Nanobody variants against an arsenate reductase

The nanobody covers a mixed surface on its target, an arsenate reductase from Actinomycetes: a helix bearing aspartates, neighbouring strands with largely nonpolar side chains, the start of the chain, and several acidic loops. All structures and binding effects described here are computed, and none has been measured.

Target sequence: MLTILHNPRCSTSRKALEAIEAAGVEVGVVRYLDTPLGEQAVLDLLDILEDAPGDLVRHDATFTDLGLTDADVDTPEKIADVLAEHPRLMQRPVVIAEDVAIIGRPVDRVAPFVEEHARPAE

Starting nanobody: QLQLVESGGGLVQPGGSLRLSCEASGSDSGLSYAAWYRQAPGKQRELVAWIINEVIINYADSVKGRFTISRDNAKNTVYLQMNSLRPEDTAIYYCAAIERGTHRGPKHWGKGTPVTVSS

Folding the sequences together gives this model.
Amino acid sequence: MLTILHNPRCSTSRKALEAIEAAGVEVGVVRYLDTPLGEQAVLDLLDILEDAPGDLVRHDATFTDLGLTDADVDTPEKIADVLAEHPRLMQRPVVIAEDVAIIGRPVDRVAPFVEEHARPAE
Amino acid sequence: QLQLVESGGGLVQPGGSLRLSCEASGSDSGLSYAAWYRQAPGKQRELVAWIINEVIINYADSVKGRFTISRDNAKNTVYLQMNSLRPEDTAIYYCAAIERGTHRGPKHWGKGTPVTVSS
């Protein structure tokens, strides 16, 4: 069983959810913009993320408009502080298989991750 | 060294309830991940529920709506509230967790607490 941190307005996030559902795997959907992660929750997510911690932060127009730089997101603690304040800056989708997580970008990472981590114990 | 101790198992009639507790000790940092597994006689251990925080929680379909996982960070404890118990829920229940700050560190296991659902 999996959890996806999902933004339904993001095409990559929708495609990731479709890929998980097509695999027939149980998936919990968290709309993280509606139910944002707090600082400690982001730290706990970073603790299980396969991708580099900095990859969890989007460097989009909002990032620039806030006056942020790489130095503001160069440790897990700083990343968690920024993302708790500005959930919109969190990269999506995030796919979580109990004690391991990935960023589903490019989206074709999702199916292999599901195959590897969502299979019943043998 | 992180150690996990389960309690709250026992014998209960179908339709009854139990609350399992998993107390973590030997860590100042707490838990970044916690889960309940179960193993019925002659079967493989299966995942029942897992929690990272109050937002990121998941359940096996077989227990959705009946079981609730929660945690109390101040007490460093993970709970499993089991309602509407069925004979199929009979198993040894194990707590599993990862210590915070270990960056995908090893999963630690408790020794288990037995649960028997029988009329």

Residues are numbered sequentially along each chain, without an antibody scheme. Each round is compared with the parent sequence, the best design up to that point.

What happens with L31N+R104W, in CDR1 and CDR3? The pair is predicted to weaken binding greatly and is dropped. In the parent sequence, L31 only grazes target D44, while R104 lies against target I48 and E50 and shares a backbone hydrogen bond with D47. The variant cannot be placed reliably on the target. Losing a positive charge beside an acidic loop is a plausible cause, but the changes are not tested separately.

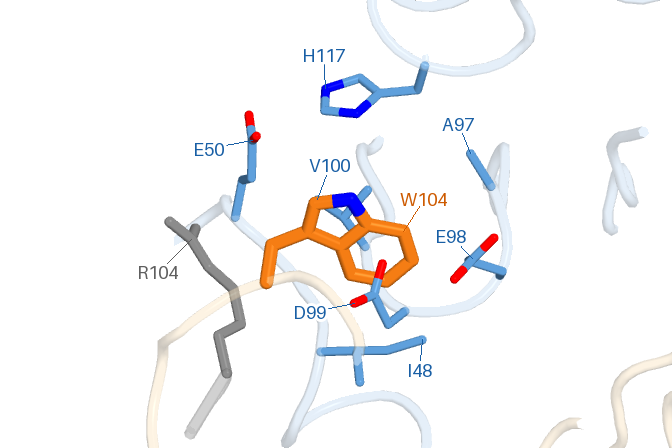
R104W laid onto the parent's pose near target I48, E50 and V100, with the old side chain gray, the new one orange and target residues blue. Here and below, any dashes link polar atoms that lie close in one sampled model; some don't hold up in repeat predictions, and the text doesn't count them.

How does N53D+T102V, in CDR2 and CDR3, fare? It far outperforms the start in silico and becomes the parent sequence. N53 rests on target A41; D53 also reaches Q40 and hydrogen-bonds through its backbone to D44, despite their like charges. The backbone of T102 bonds to target D47, which V102 hardly meets. Elsewhere, binder H103 gains a bond to the backbone of target L49, and binder Y33 loses one to target E98. The loops may sit better along the helix, though neither change can take the credit alone.

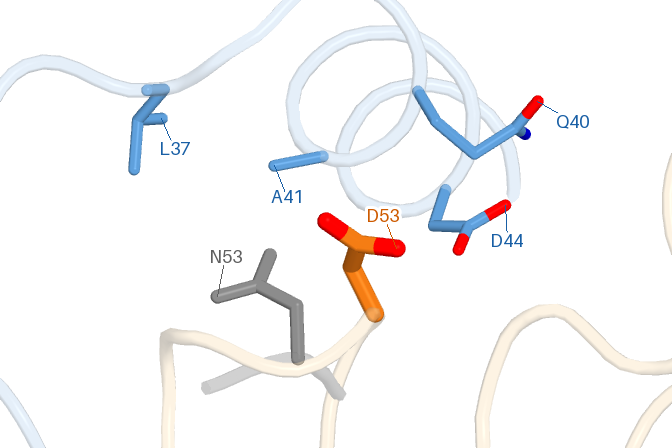
N53D beside target L37, Q40, A41 and D44.

What about I52V+V102I, shortening one side chain and lengthening another? Predicted binding falls sharply, so the parent sequence stays. In CDR2, I52 touches target D44 and I96, whereas V52 touches D44 and I48. I102 reaches target P76. Meanwhile, binder S32 and D53 lose their hydrogen bonds to target D47 and D44, respectively, suggesting a poorer fit against the helix.

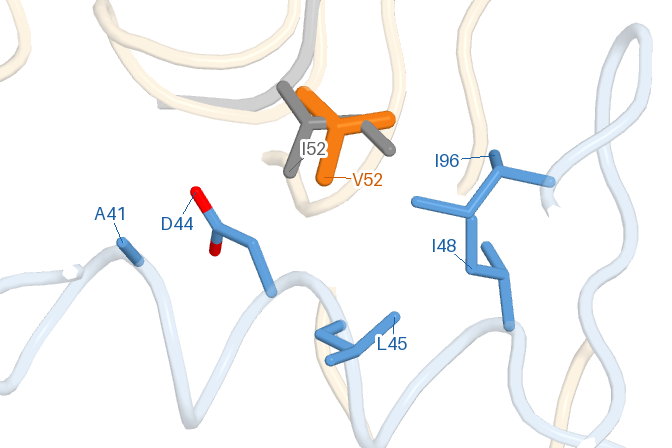
I52V among target D44, L45, I48 and I96.

What does G101P do in CDR3? It underperforms heavily in silico and is set aside. The glycine backbone hydrogen-bonds to target D47, and with proline no dependable binding arrangement emerges. Proline lacks an amide hydrogen and restricts the backbone, either of which could spoil this contact.

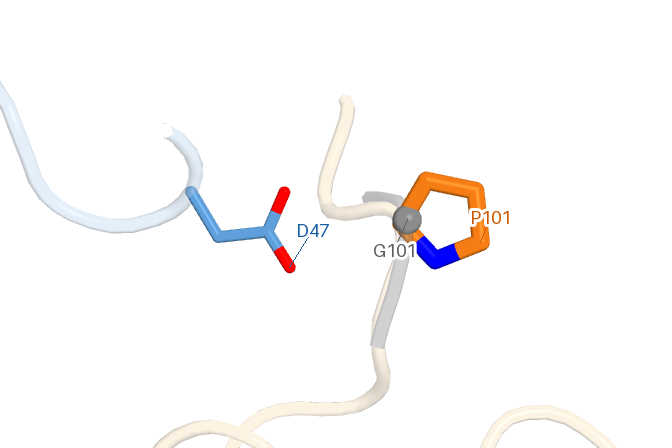
G101P laid onto the parent's pose beside target D47.

And I98N, near the base of CDR3? Predicted binding is about the same, and isoleucine stays. I98 leans on target D99, while asparagine finds no lasting partner; binder S32 also loses its hydrogen bond to target D47. Neither contact seems to contribute much here.

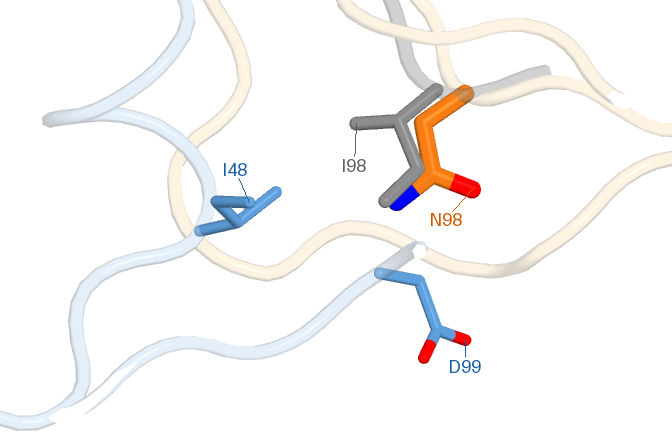
I98N near target I48 and D99.

What follows from Y33W, a larger ring in CDR1? It is predicted to strengthen binding and joins the parent sequence. Both rings lie against target E98 and D99, but tryptophan adds a hydrogen bond to the E98 backbone. Binder Y37 also settles against E98, while binder I56 loses touch with target I96. The indole probably suits this loop by combining a broad face with a hydrogen-bond donor.

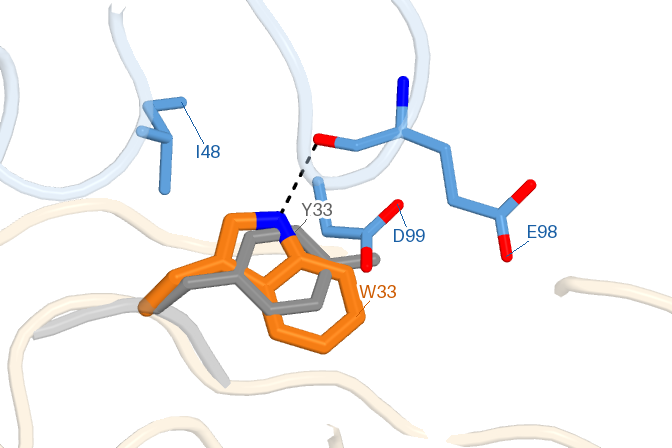
Y33W with target I48, E98 and D99.

How does the target receive W50K in CDR2? Modelled binding is much weaker, and tryptophan is retained. W50 covers target M1, T3 and I96. Lysine instead lies along target E98 and bonds to the backbone of A97. Even near an acidic loop, a positive charge apparently cannot replace a ring covering a mostly nonpolar patch.

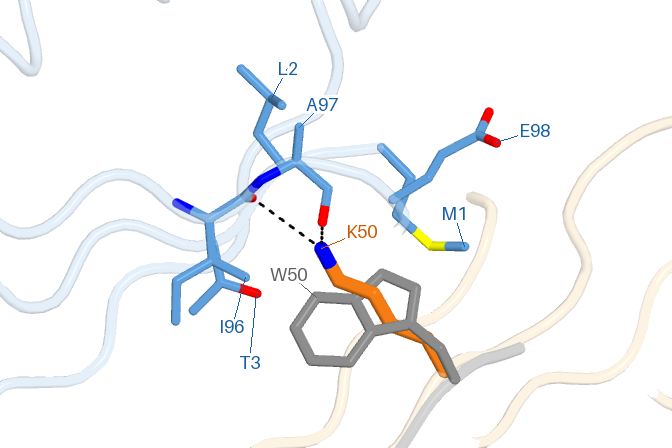
W50K among target M1, T3, I96, A97 and E98.

What if CDR2 takes I52F+V55Y? The variant falls far behind in silico and is not kept. F52 retains target D44 but trades I96 for L45 and I48. V55 skims target A41, and Y55 has no consistent contact. Binder S32 comes away from target D47, and binder D53 loses its backbone bond to D44, so the added bulk may displace the loops from the helix.

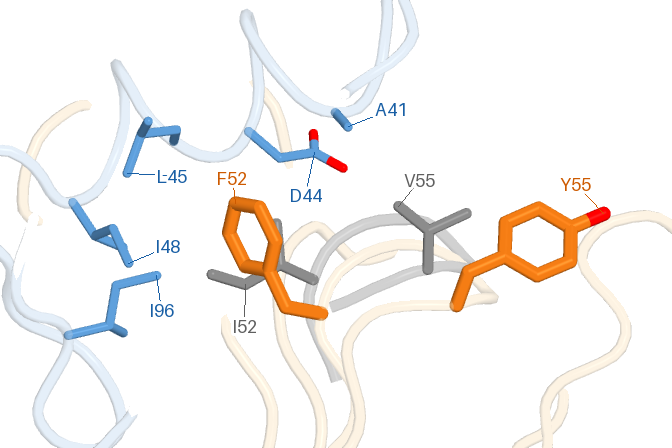
I52F+V55Y near target A41, D44, L45, I48 and I96.

Where does W50K+R100Y lead? It is predicted to weaken binding severely, leaving the parent sequence in place. Besides removing the ring over target M1, T3 and I96, it replaces a CDR3 arginine that touches target Q40 and forms a salt bridge with D44. The variant's position on the target is uncertain. Since W50K is already costly alone, this says little about R100Y.

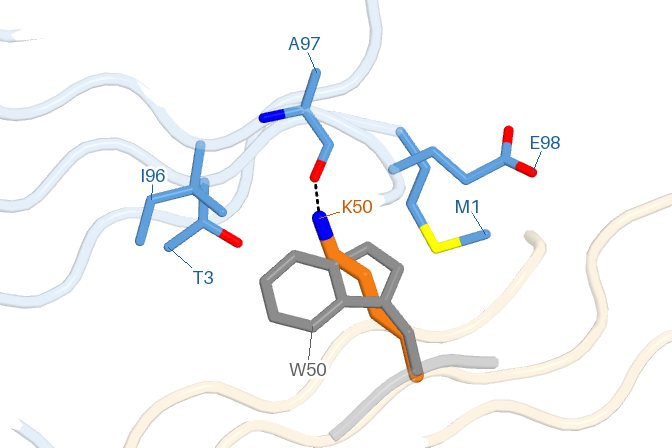
W50K with target M1, T3, I96 and E98.

What is the effect of N58I in CDR2? Computed binding drops steeply, and asparagine stays. N58 touches target M1 and hydrogen-bonds to T3 and the backbone of L2. Isoleucine keeps only the M1 contact, which suggests that this strand needs a polar partner.

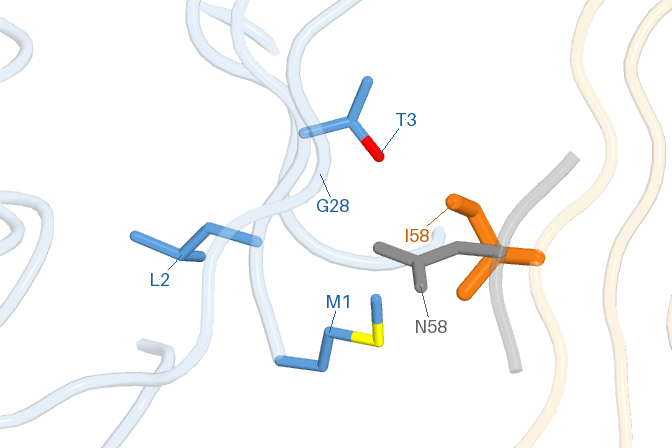
N58I beside target M1, L2, T3 and G28.

How about S32A in CDR1? It outperforms the parent sequence in silico and is carried forward. Alanine sits against target D44 and D47 as serine does, without the hydrogen bond to D47. Binder I52 now reaches target I48, and binder R100 rests against D44. Closer packing may outweigh a bond that water could equally supply.

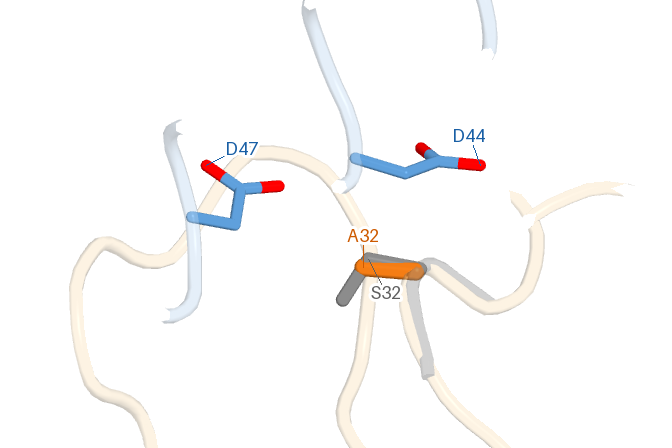
S32A against target D44 and D47.

What comes of V102L? Predicted binding holds roughly level, so valine remains. Either side chain only brushes target D47. Neighbouring CDR3 contacts shift, with binder H103 meeting target P53 and binder K107 no longer pressing on target D99, to no clear net effect.

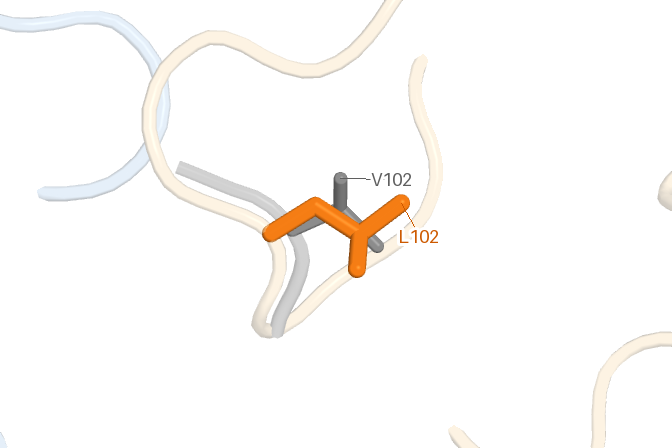
V102L, with no target residue close enough to be drawn.

How does N58D+R100I compare? It underperforms by a wide margin in silico and is discarded. The changes remove the amide bonded to target L2 and T3 and the charge paired with target D44, and no trustworthy pose results. Both also make the binder more negative against an acidic surface, although their shares of the loss are unknown.

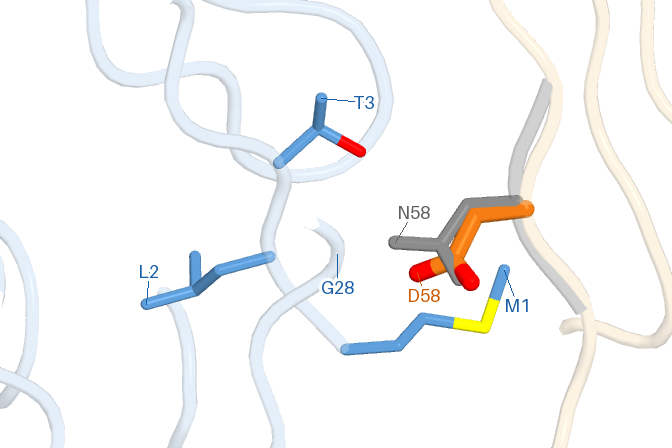
N58D laid onto the parent's pose near target M1, L2 and T3.

What does W33H+R100N bring? Binding is predicted to weaken greatly, and neither change is kept. H33 scarcely reaches target E98, giving up tryptophan's backbone bond and its cover of E98 and D99. N100 loses arginine's salt bridge and only skirts target Q40, D44 and D47. Both replacements seem too short to do their predecessors' work.

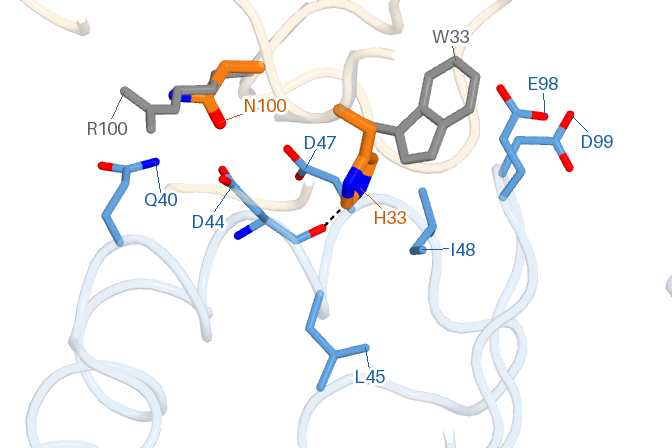
W33H+R100N with target Q40, D44, D47, E98 and D99.

And what of V102L+H103R? The pair roughly matches the parent sequence in silico and is not adopted. L102, like valine, is marginal to target D47. H103 bonds to the backbone of target L46; arginine extends this to the backbones of L49 and D51 and touches P53. These added contacts do not explain the flat result.

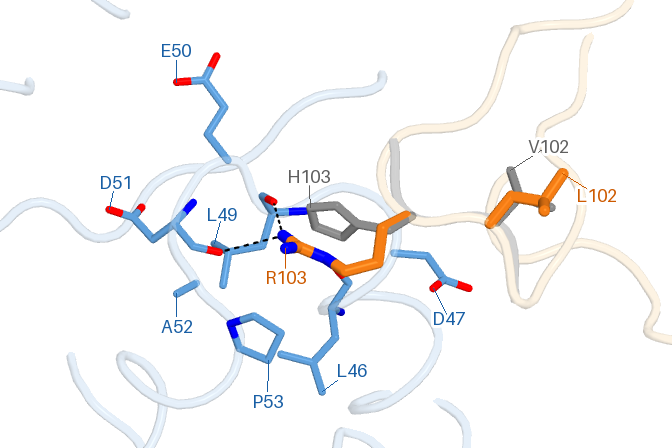
V102L+H103R near target L46, L49, D51 and P53.

The best design overall carries S32A+Y33W+N53D+T102V. It far outperforms the start in silico, and its interface is modelled with confidence.

Final nanobody: QLQLVESGGGLVQPGGSLRLSCEASGSDSGLAWAAWYRQAPGKQRELVAWIIDEVIINYADSVKGRFTISRDNAKNTVYLQMNSLRPEDTAIYYCAAIERGVHRGPKHWGKGTPVTVSS

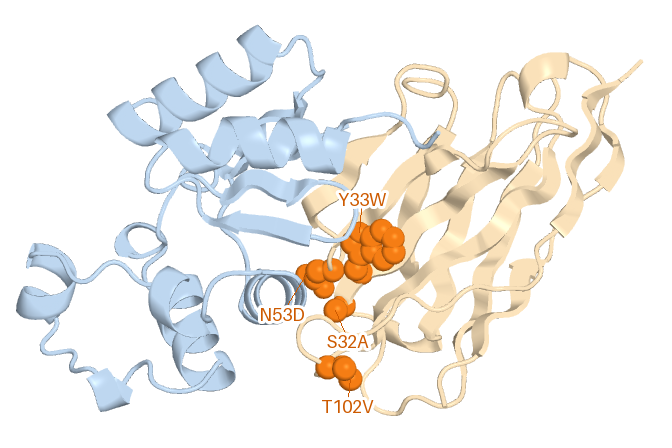
The whole final complex, with the target pale blue, the binder pale orange and side chains that differ from the start as orange spheres.

What, then, does this target want from a binder? The predictions favor tryptophan at binder position 50 over target M1, T3 and I96, asparagine at 58 to hydrogen-bond with target L2 and T3, and tryptophan at 33 against the target's E98 and D99 loop. Along the target helix, they favor a small alanine at binder position 32 and glycine at 101, its backbone free to bond with D47. With less certainty, because the evidence comes from paired changes, they favor binder R100 and R104 facing target D44 and E50, a medium-sized isoleucine at 52, and D53 together with V102.

Binder positions 98 and 103 look more tolerant, and 102 accepts leucine as well as valine. The predictions argue against lysine at 50, a nonpolar replacement at 58 and proline at 101, and they suggest caution about resizing 52 or removing the CDR3 arginines that face the target's acids.